Interviewer: The target is large ribosomal subunit protein eL20 from Methanococcus maripaludis: MAKIVRIKGEIVGKDEPMVFTKEYNVLKENDALETMYSEIGSKHAVKRANIKVVEISEISVEEIQSPILKKTLEMN

The starting antibody Fv is: VH: QVQLVQSGAEVKKPGASVKVSCKAFGYNFLRYAIHWVRQAPGQGLEWVGWIFGLNGDTRYAQKFQGRVTMTRDTSISTAYMELSRLRSDDTAVYYCARYLPSLVLVLASWGQGTMVTVSS VL: DIQMTQSPSSVSASVGDRVTIACQASQYINNELNWYQQRPGKAPQLLIYKASTLQSGVPSRFSGSGSGTDFTLTINSLQPEDFATYYCQQGLTFPLTFGGGTKLEIK

Backbone model:
Amino acid sequence: MAKIVRIKGEIVGKDEPMVFTKEYNVLKENDALETMYSEIGSKHAVKRANIKVVEISEISVEEIQSPILKKTLEMN
Amino acid sequence: QVQLVQSGAEVKKPGASVKVSCKAFGYNFLRYAIHWVRQAPGQGLEWVGWIFGLNGDTRYAQKFQGRVTMTRDTSISTAYMELSRLRSDDTAVYYCARYLPSLVLVLASWGQGTMVTVSS
Amino acid sequence: DIQMTQSPSSVSASVGDRVTIACQASQYINNELNWYQQRPGKAPQLLIYKASTLQSGVPSRFSGSGSGTDFTLTINSLQPEDFATYYCQQGLTFPLTFGGGTKLEIK
Repeated sequence: MAKIVRIKGEIVGKDEPMVFTKEYNVLKENDALETMYSEIGSKHAVKRANIKVVEISEISVEEIQSPILKKTLEMN
Repeated sequence: QVQLVQSGAEVKKPGASVKVSCKAFGYNFLRYAIHWVRQAPGQGLEWVGWIFGLNGDTRYAQKFQGRVTMTRDTSISTAYMELSRLRSDDTAVYYCARYLPSLVLVLASWGQGTMVTVSS
Repeated sequence: DIQMTQSPSSVSASVGDRVTIACQASQYINNELNWYQQRPGKAPQLLIYKASTLQSGVPSRFSGSGSGTDFTLTINSLQPEDFATYYCQQGLTFPLTFGGGTKLEIK
């Protein structure tokens, strides 16, 4: 059964450090982590070592904050 | 209920190092970061940094960069903060704290504090 | 870094009084402002987060307001246990930064 995983963290090592929140519909928690590292690494041109994780949690559908993920789940 | 229990008071000479521990109870240590905050006698609160339980990721306040090292032992749900090259103005109570779930910058659960005294 | 300025640095008041404490951020922080209470010899305790949300177990005589850069903590009908030091803290970004504190003393 798929689960919603929320990852909160910080991108460091750039002039403008960023706090981020990412939410993923995945089968396994590690899939969310690997997707997050790939997505942020590509989009922000940062190495994995500069993507710092602060919290990992499994959340309910009601707790989702990502508008895109909400829309995706509603379409299914 | 979240509970954070810290190691006892330390007295150190200038130039030494101190390592403070923070044992976590009542939650999955791997899922949360632990913050460290200090308070010099009669003074306000100063953030030192955080460490994430699962992978050991850290973030240090710039003031402490190069002197602070945070580690953890996941087998005993314990975070550590080590401060080196101590000087008298490092005398403070050092707190560990965990944030509200999802609100990583909101410090809800605090350890009892560890007094570190640096005197010549 | 976001600097937090609290005023006053101390206030004397009597049981039953209403007290307000101000906090100002050096830049826009939306509603990302937390308040802590610290009783003498104790660790700080979370009182209010997100400017106006009371933490579980906090009496309703405490309230928070404000947004942007200017925030206020209000204590209605002071009780003996309310004599403590209060800190604001911006929760928008790292590093966490705190106000200098406001000591509330018995008149």

Where do they meet?

Designer: Mainly along the target strand running from K52 to I56, with R6, K8 and E10 nearby. Antibody residues carry VH or VL and are numbered sequentially along each chain. Every structure and outcome here is a computational prediction, not a measurement.

Interviewer: Does VL F94→H make this binder stickier?

Designer: No, it is predicted to be far less sticky. This CDR-L3 phenylalanine rests against target E10 and V19, while histidine yields no reliable complex. The smaller, more polar ring probably covers that patch poorly.

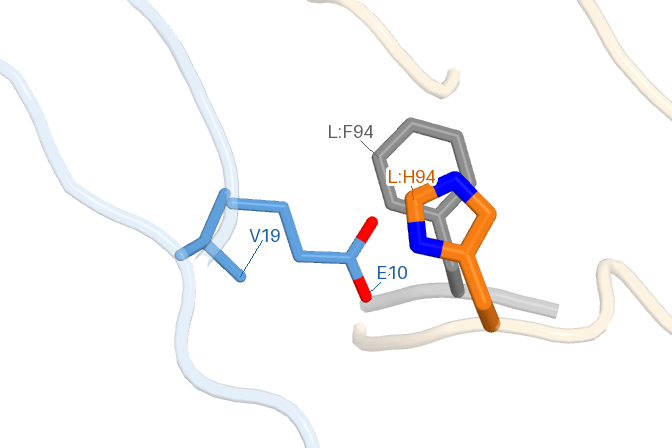
VL F94→H near target E10 and V19, with the old side chain gray, the new orange and target residues blue. Only one of the repeated predictions is pictured each time, with dashes for its possible hydrogen bonds; the discussion ignores those that don't recur across predictions.

Interviewer: Does binding survive VL T93→Q intact?

Designer: Yes, predicted binding is about the same. In CDR-L3, threonine grazes target V19 and glutamine grazes target E16, so neither seems to contribute much. The starting design remains the incumbent.

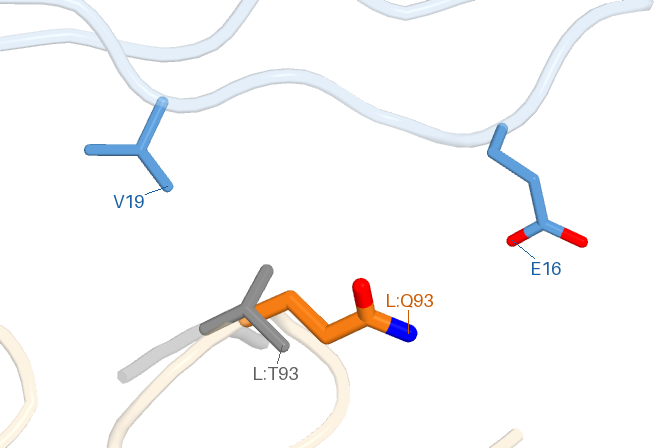
VL T93→Q with target E16 and V19.

Interviewer: In which direction does VH V104→E push binding?

Designer: Sharply downward, in the prediction. This CDR-H3 valine lies against target K8, V54 and E55, and the glutamate candidate cannot be placed with confidence. Burying a negative charge beside target V54 and E55 is probably costly.

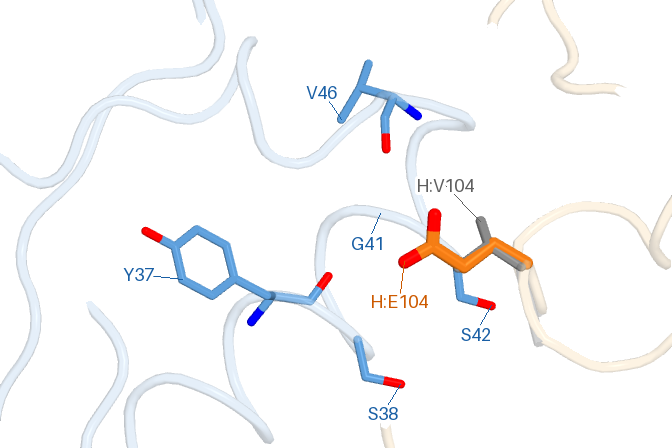
VH V104→E, with the old binder overlaid on the new pose, near target Y37, S38 and S42.

Interviewer: Is VH Y99→G favourable or unfavourable for binding?

Designer: Strongly favourable, as modelled, and it enters the incumbent. The CDR-H3 tyrosine touches target V54 and E55 and hydrogen-bonds to the V54 backbone. Glycine makes no lasting contact, and VH R59 also loses its packing against target E10. These losses don't explain the gain; perhaps removing the ring relieves crowding or frees the loop.

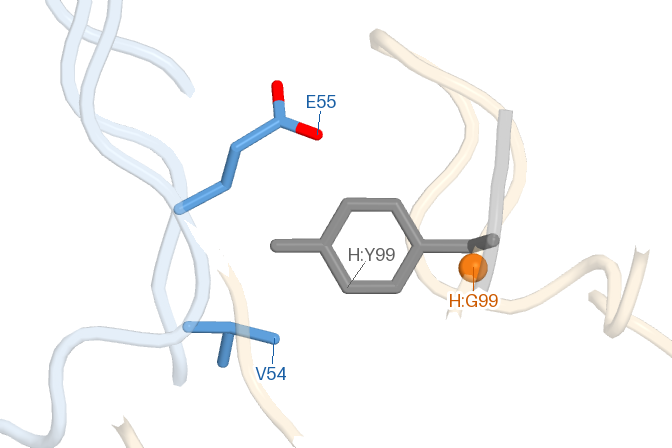
VH Y99→G with target V54 and E55.

Interviewer: Do VH D57→E and VH S102→Q together make it stickier?

Designer: No, far less sticky, by prediction. The CDR-H2 aspartate meets target K52 and hydrogen-bonds to the V53 backbone, whereas the longer glutamate only brushes that region. In CDR-H3, glutamine keeps serine's hydrogen bonds to target R6, K8 and E55 and adds packing against K8. VH W50 and VH R59 also gain contacts with target E10. The lost aspartate contacts may outweigh all this, but neither substitution is isolated.

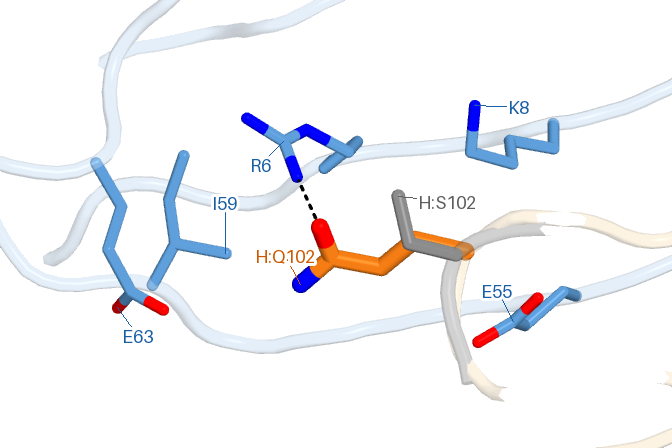
VH S102→Q with target R6, K8 and E55.

Interviewer: Does binding survive VH L54→Y intact?

Designer: No, it is expected to weaken greatly. This CDR-H2 leucine only skims target L33 and I56, yet tyrosine leaves no dependable pose. There may be too little room for the ring.

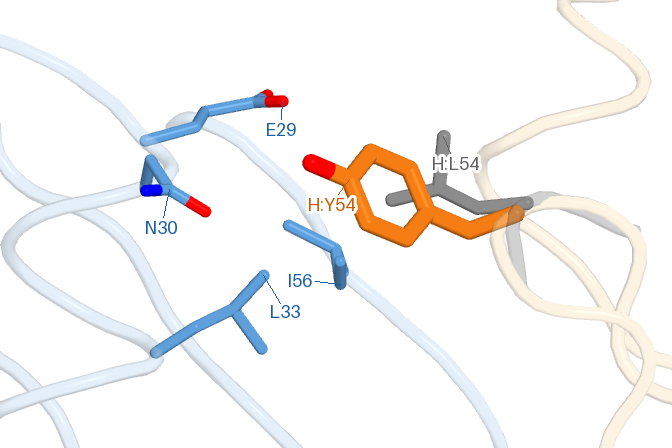
VH L54→Y with target E29, N30, L33 and I56.

Interviewer: Which way does VH L30→T push binding?

Designer: Slightly upward in the prediction, so it is carried forward. Neither side chain at this CDR-H1 position holds a contact with the target, leaving the small gain unexplained.

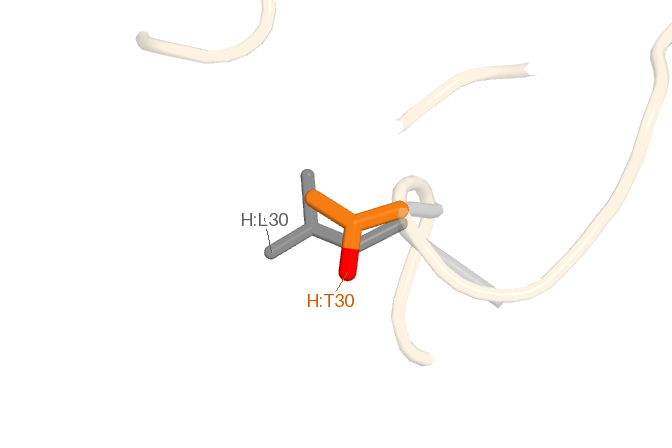
VH L30→T, with no target residue near enough to draw.

Interviewer: Is VH P101→K favourable or unfavourable?

Designer: Unfavourable, as computed, so the incumbent stands. The CDR-H3 proline hardly reaches target E55. Lysine forms a salt bridge with target E63, while VH W50 and VH R59 gain contacts with target E10. Added contacts don't account for a decline; proline's rigidity may matter more.

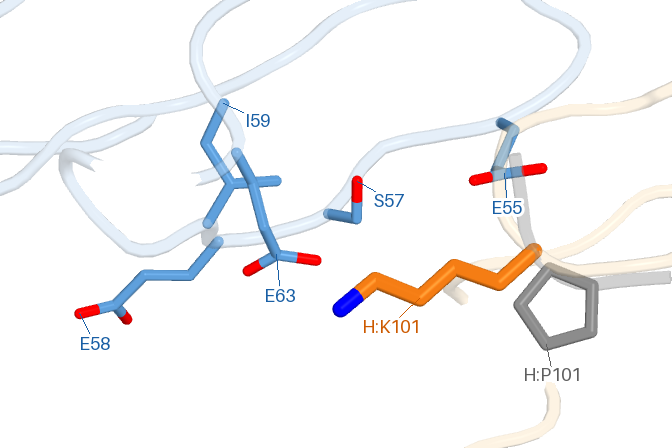
VH P101→K with target E55, E58 and E63.

Interviewer: Do VH W50→Y and VH F52→M make it stickier?

Designer: Yes, it is predicted to be stickier, and both CDR-H2 substitutions join the incumbent. Tryptophan leans on target K52 and V54; tyrosine keeps V54 and both touches and hydrogen-bonds to target E10, a natural partner for a hydroxyl. Methionine retains phenylalanine's contacts with target V53, V54 and E55 but gives up I56. VH L54 now settles against that isoleucine, and VL F94 reaches target V54. Slimmer side chains may allow a closer fit, though the credit belongs to the pair.

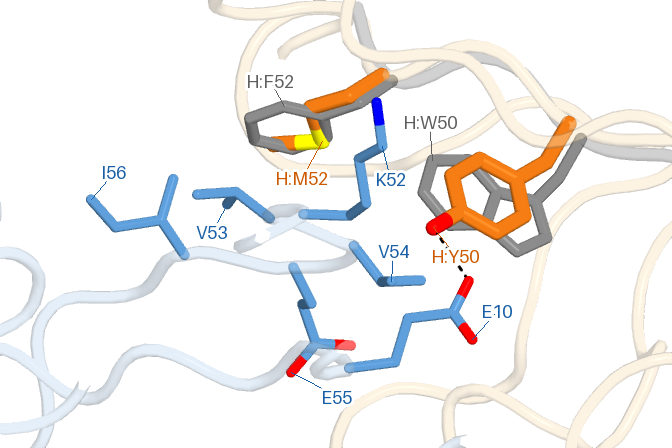
VH W50→Y and VH F52→M with target E10 and K52 through I56.

Interviewer: Does binding survive VH L100→Y intact?

Designer: No, modelled binding weakens severely. The CDR-H3 leucine merely grazes target E55, yet with tyrosine the docking becomes uncertain. So light a contact explains little; the ring might disturb the loop.

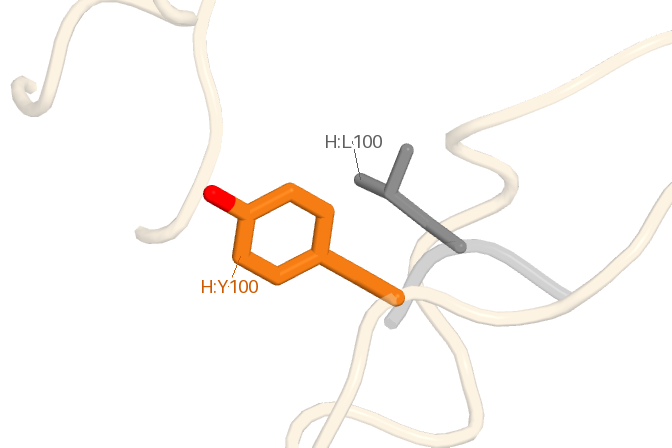
VH L100→Y, with no target residue within drawing distance.

Interviewer: In which direction do VH A33→V and VH D57→S push binding?

Designer: Steeply downward, as predicted. The CDR-H1 alanine nestles against target V54, their backbones hydrogen-bonded, and the aspartate bonds to the target V53 backbone. This candidate has no trustworthy pose. Valine may crowd the strand, or serine may fall short of it; either or both could be responsible.

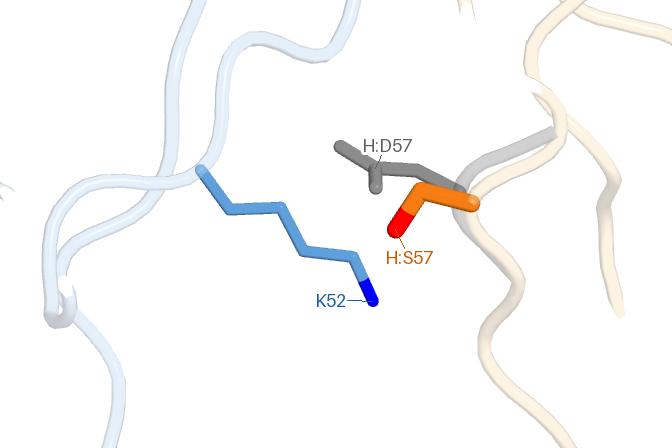
VH D57→S near target K52, with the old binder overlaid on the new pose.

Interviewer: Is VL F94→N favourable or unfavourable?

Designer: Highly unfavourable, in the prediction. The incumbent's phenylalanine covers target E10, V19 and V54, and asparagine gives no convincing complex. Taken with the histidine result, this suggests a need for a large nonpolar side chain.

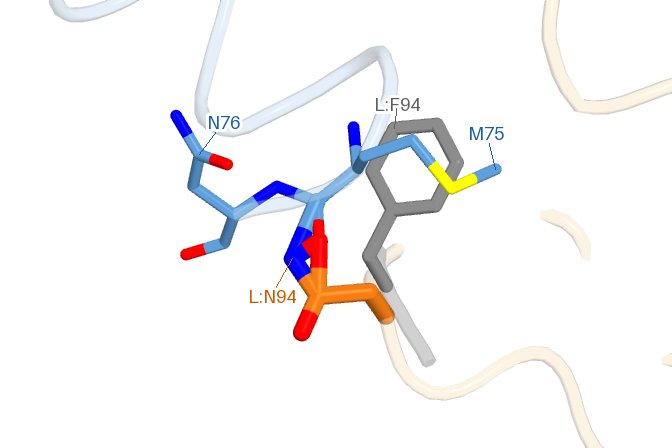
VL F94→N near target M75 and N76, with the old binder superimposed on the new pose.

Interviewer: Does VH V104→W make it stickier?

Designer: No, it is expected to be much less sticky. Valine's fit against target K8, V54 and E55 gives way to an uncertain placement. Tryptophan and glutamate are both larger than valine, so limited space could explain both results.

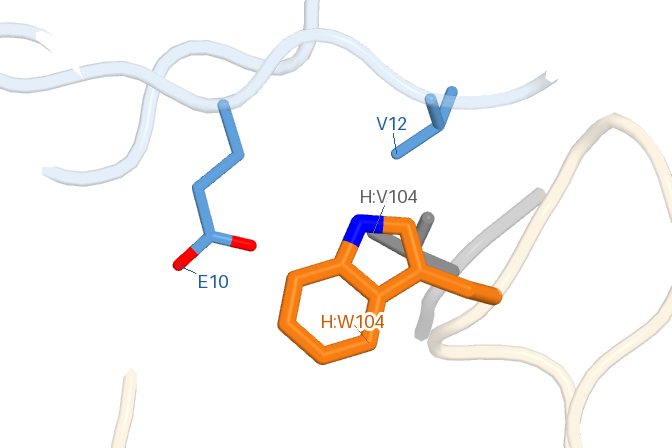
VH V104→W near target E10 and V12, with the old binder overlaid on the new pose.

Interviewer: Does binding survive VH Y32→N intact?

Designer: No, predicted binding falls sharply. This CDR-H1 tyrosine rests on target E55, and asparagine leaves no reliable arrangement. The ring probably supplies a broad surface that a short amide cannot, and may also support its loop.

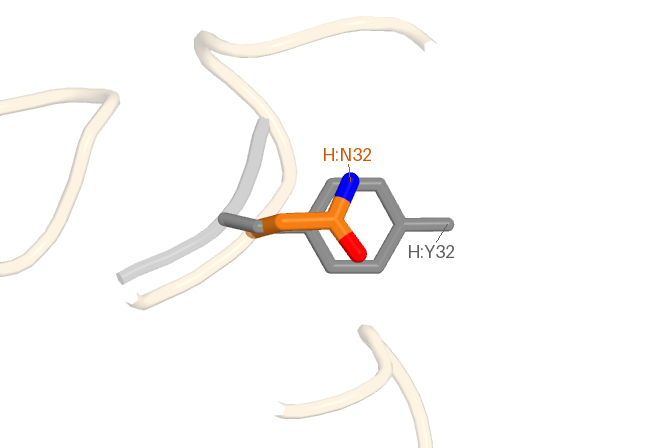
VH Y32→N, with the old binder overlaid on the new pose and no target residue near enough to draw.

Interviewer: Which candidate is best overall?

Designer: The one carrying VH L30→T, W50→Y, F52→M and Y99→G. Its interface is confidently modelled, and it is predicted to bind far better than the start: VH: QVQLVQSGAEVKKPGASVKVSCKAFGYNFTRYAIHWVRQAPGQGLEWVGYIMGLNGDTRYAQKFQGRVTMTRDTSISTAYMELSRLRSDDTAVYYCARGLPSLVLVLASWGQGTMVTVSS VL: DIQMTQSPSSVSASVGDRVTIACQASQYINNELNWYQQRPGKAPQLLIYKASTLQSGVPSRFSGSGSGTDFTLTINSLQPEDFATYYCQQGLTFPLTFGGGTKLEIK

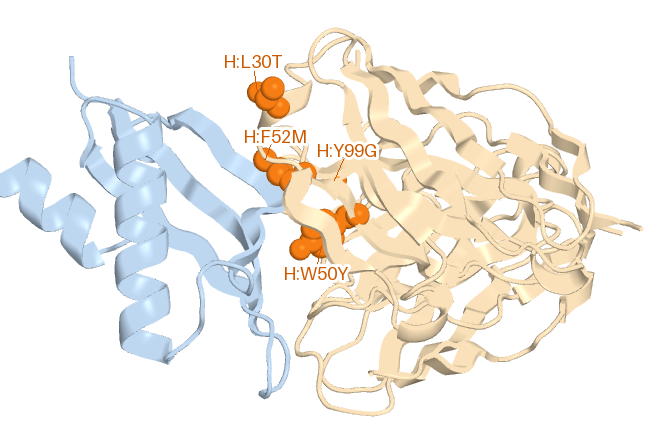
The final complex, with the target pale blue, the binder pale orange and side chains that differ from the start as orange spheres.

Interviewer: What does this target want from a binder?

Designer: The predictions favour a close fit along its strand, with hydrogen bonds to the backbone: VH D57 to target V53, VH A33 to V54 and VH R31 to I56. The VH S102 backbone adds bonds to target K8 and E55.

Around target V54, they favour nonpolar side chains of suitable size: compact VH A33 and V104, flexible VH M52 and aromatic VL F94. Alongside, VH Y32 lays its ring on target E55 and VH L54 covers target I56. Target E10 takes a hydrogen bond from VH Y50 and a salt bridge from VH R59, while target E29 pairs with VH R31.

In CDR-H3, they prefer VH G99, L100 and P101 to the alternatives tried, despite little direct contact. They argue against big rings at VH 54, 99, 100 and 104, a negative charge at VH 104, and smaller polar replacements for VL F94 or VH Y32. On this surface, fit appears to matter more than added contacts.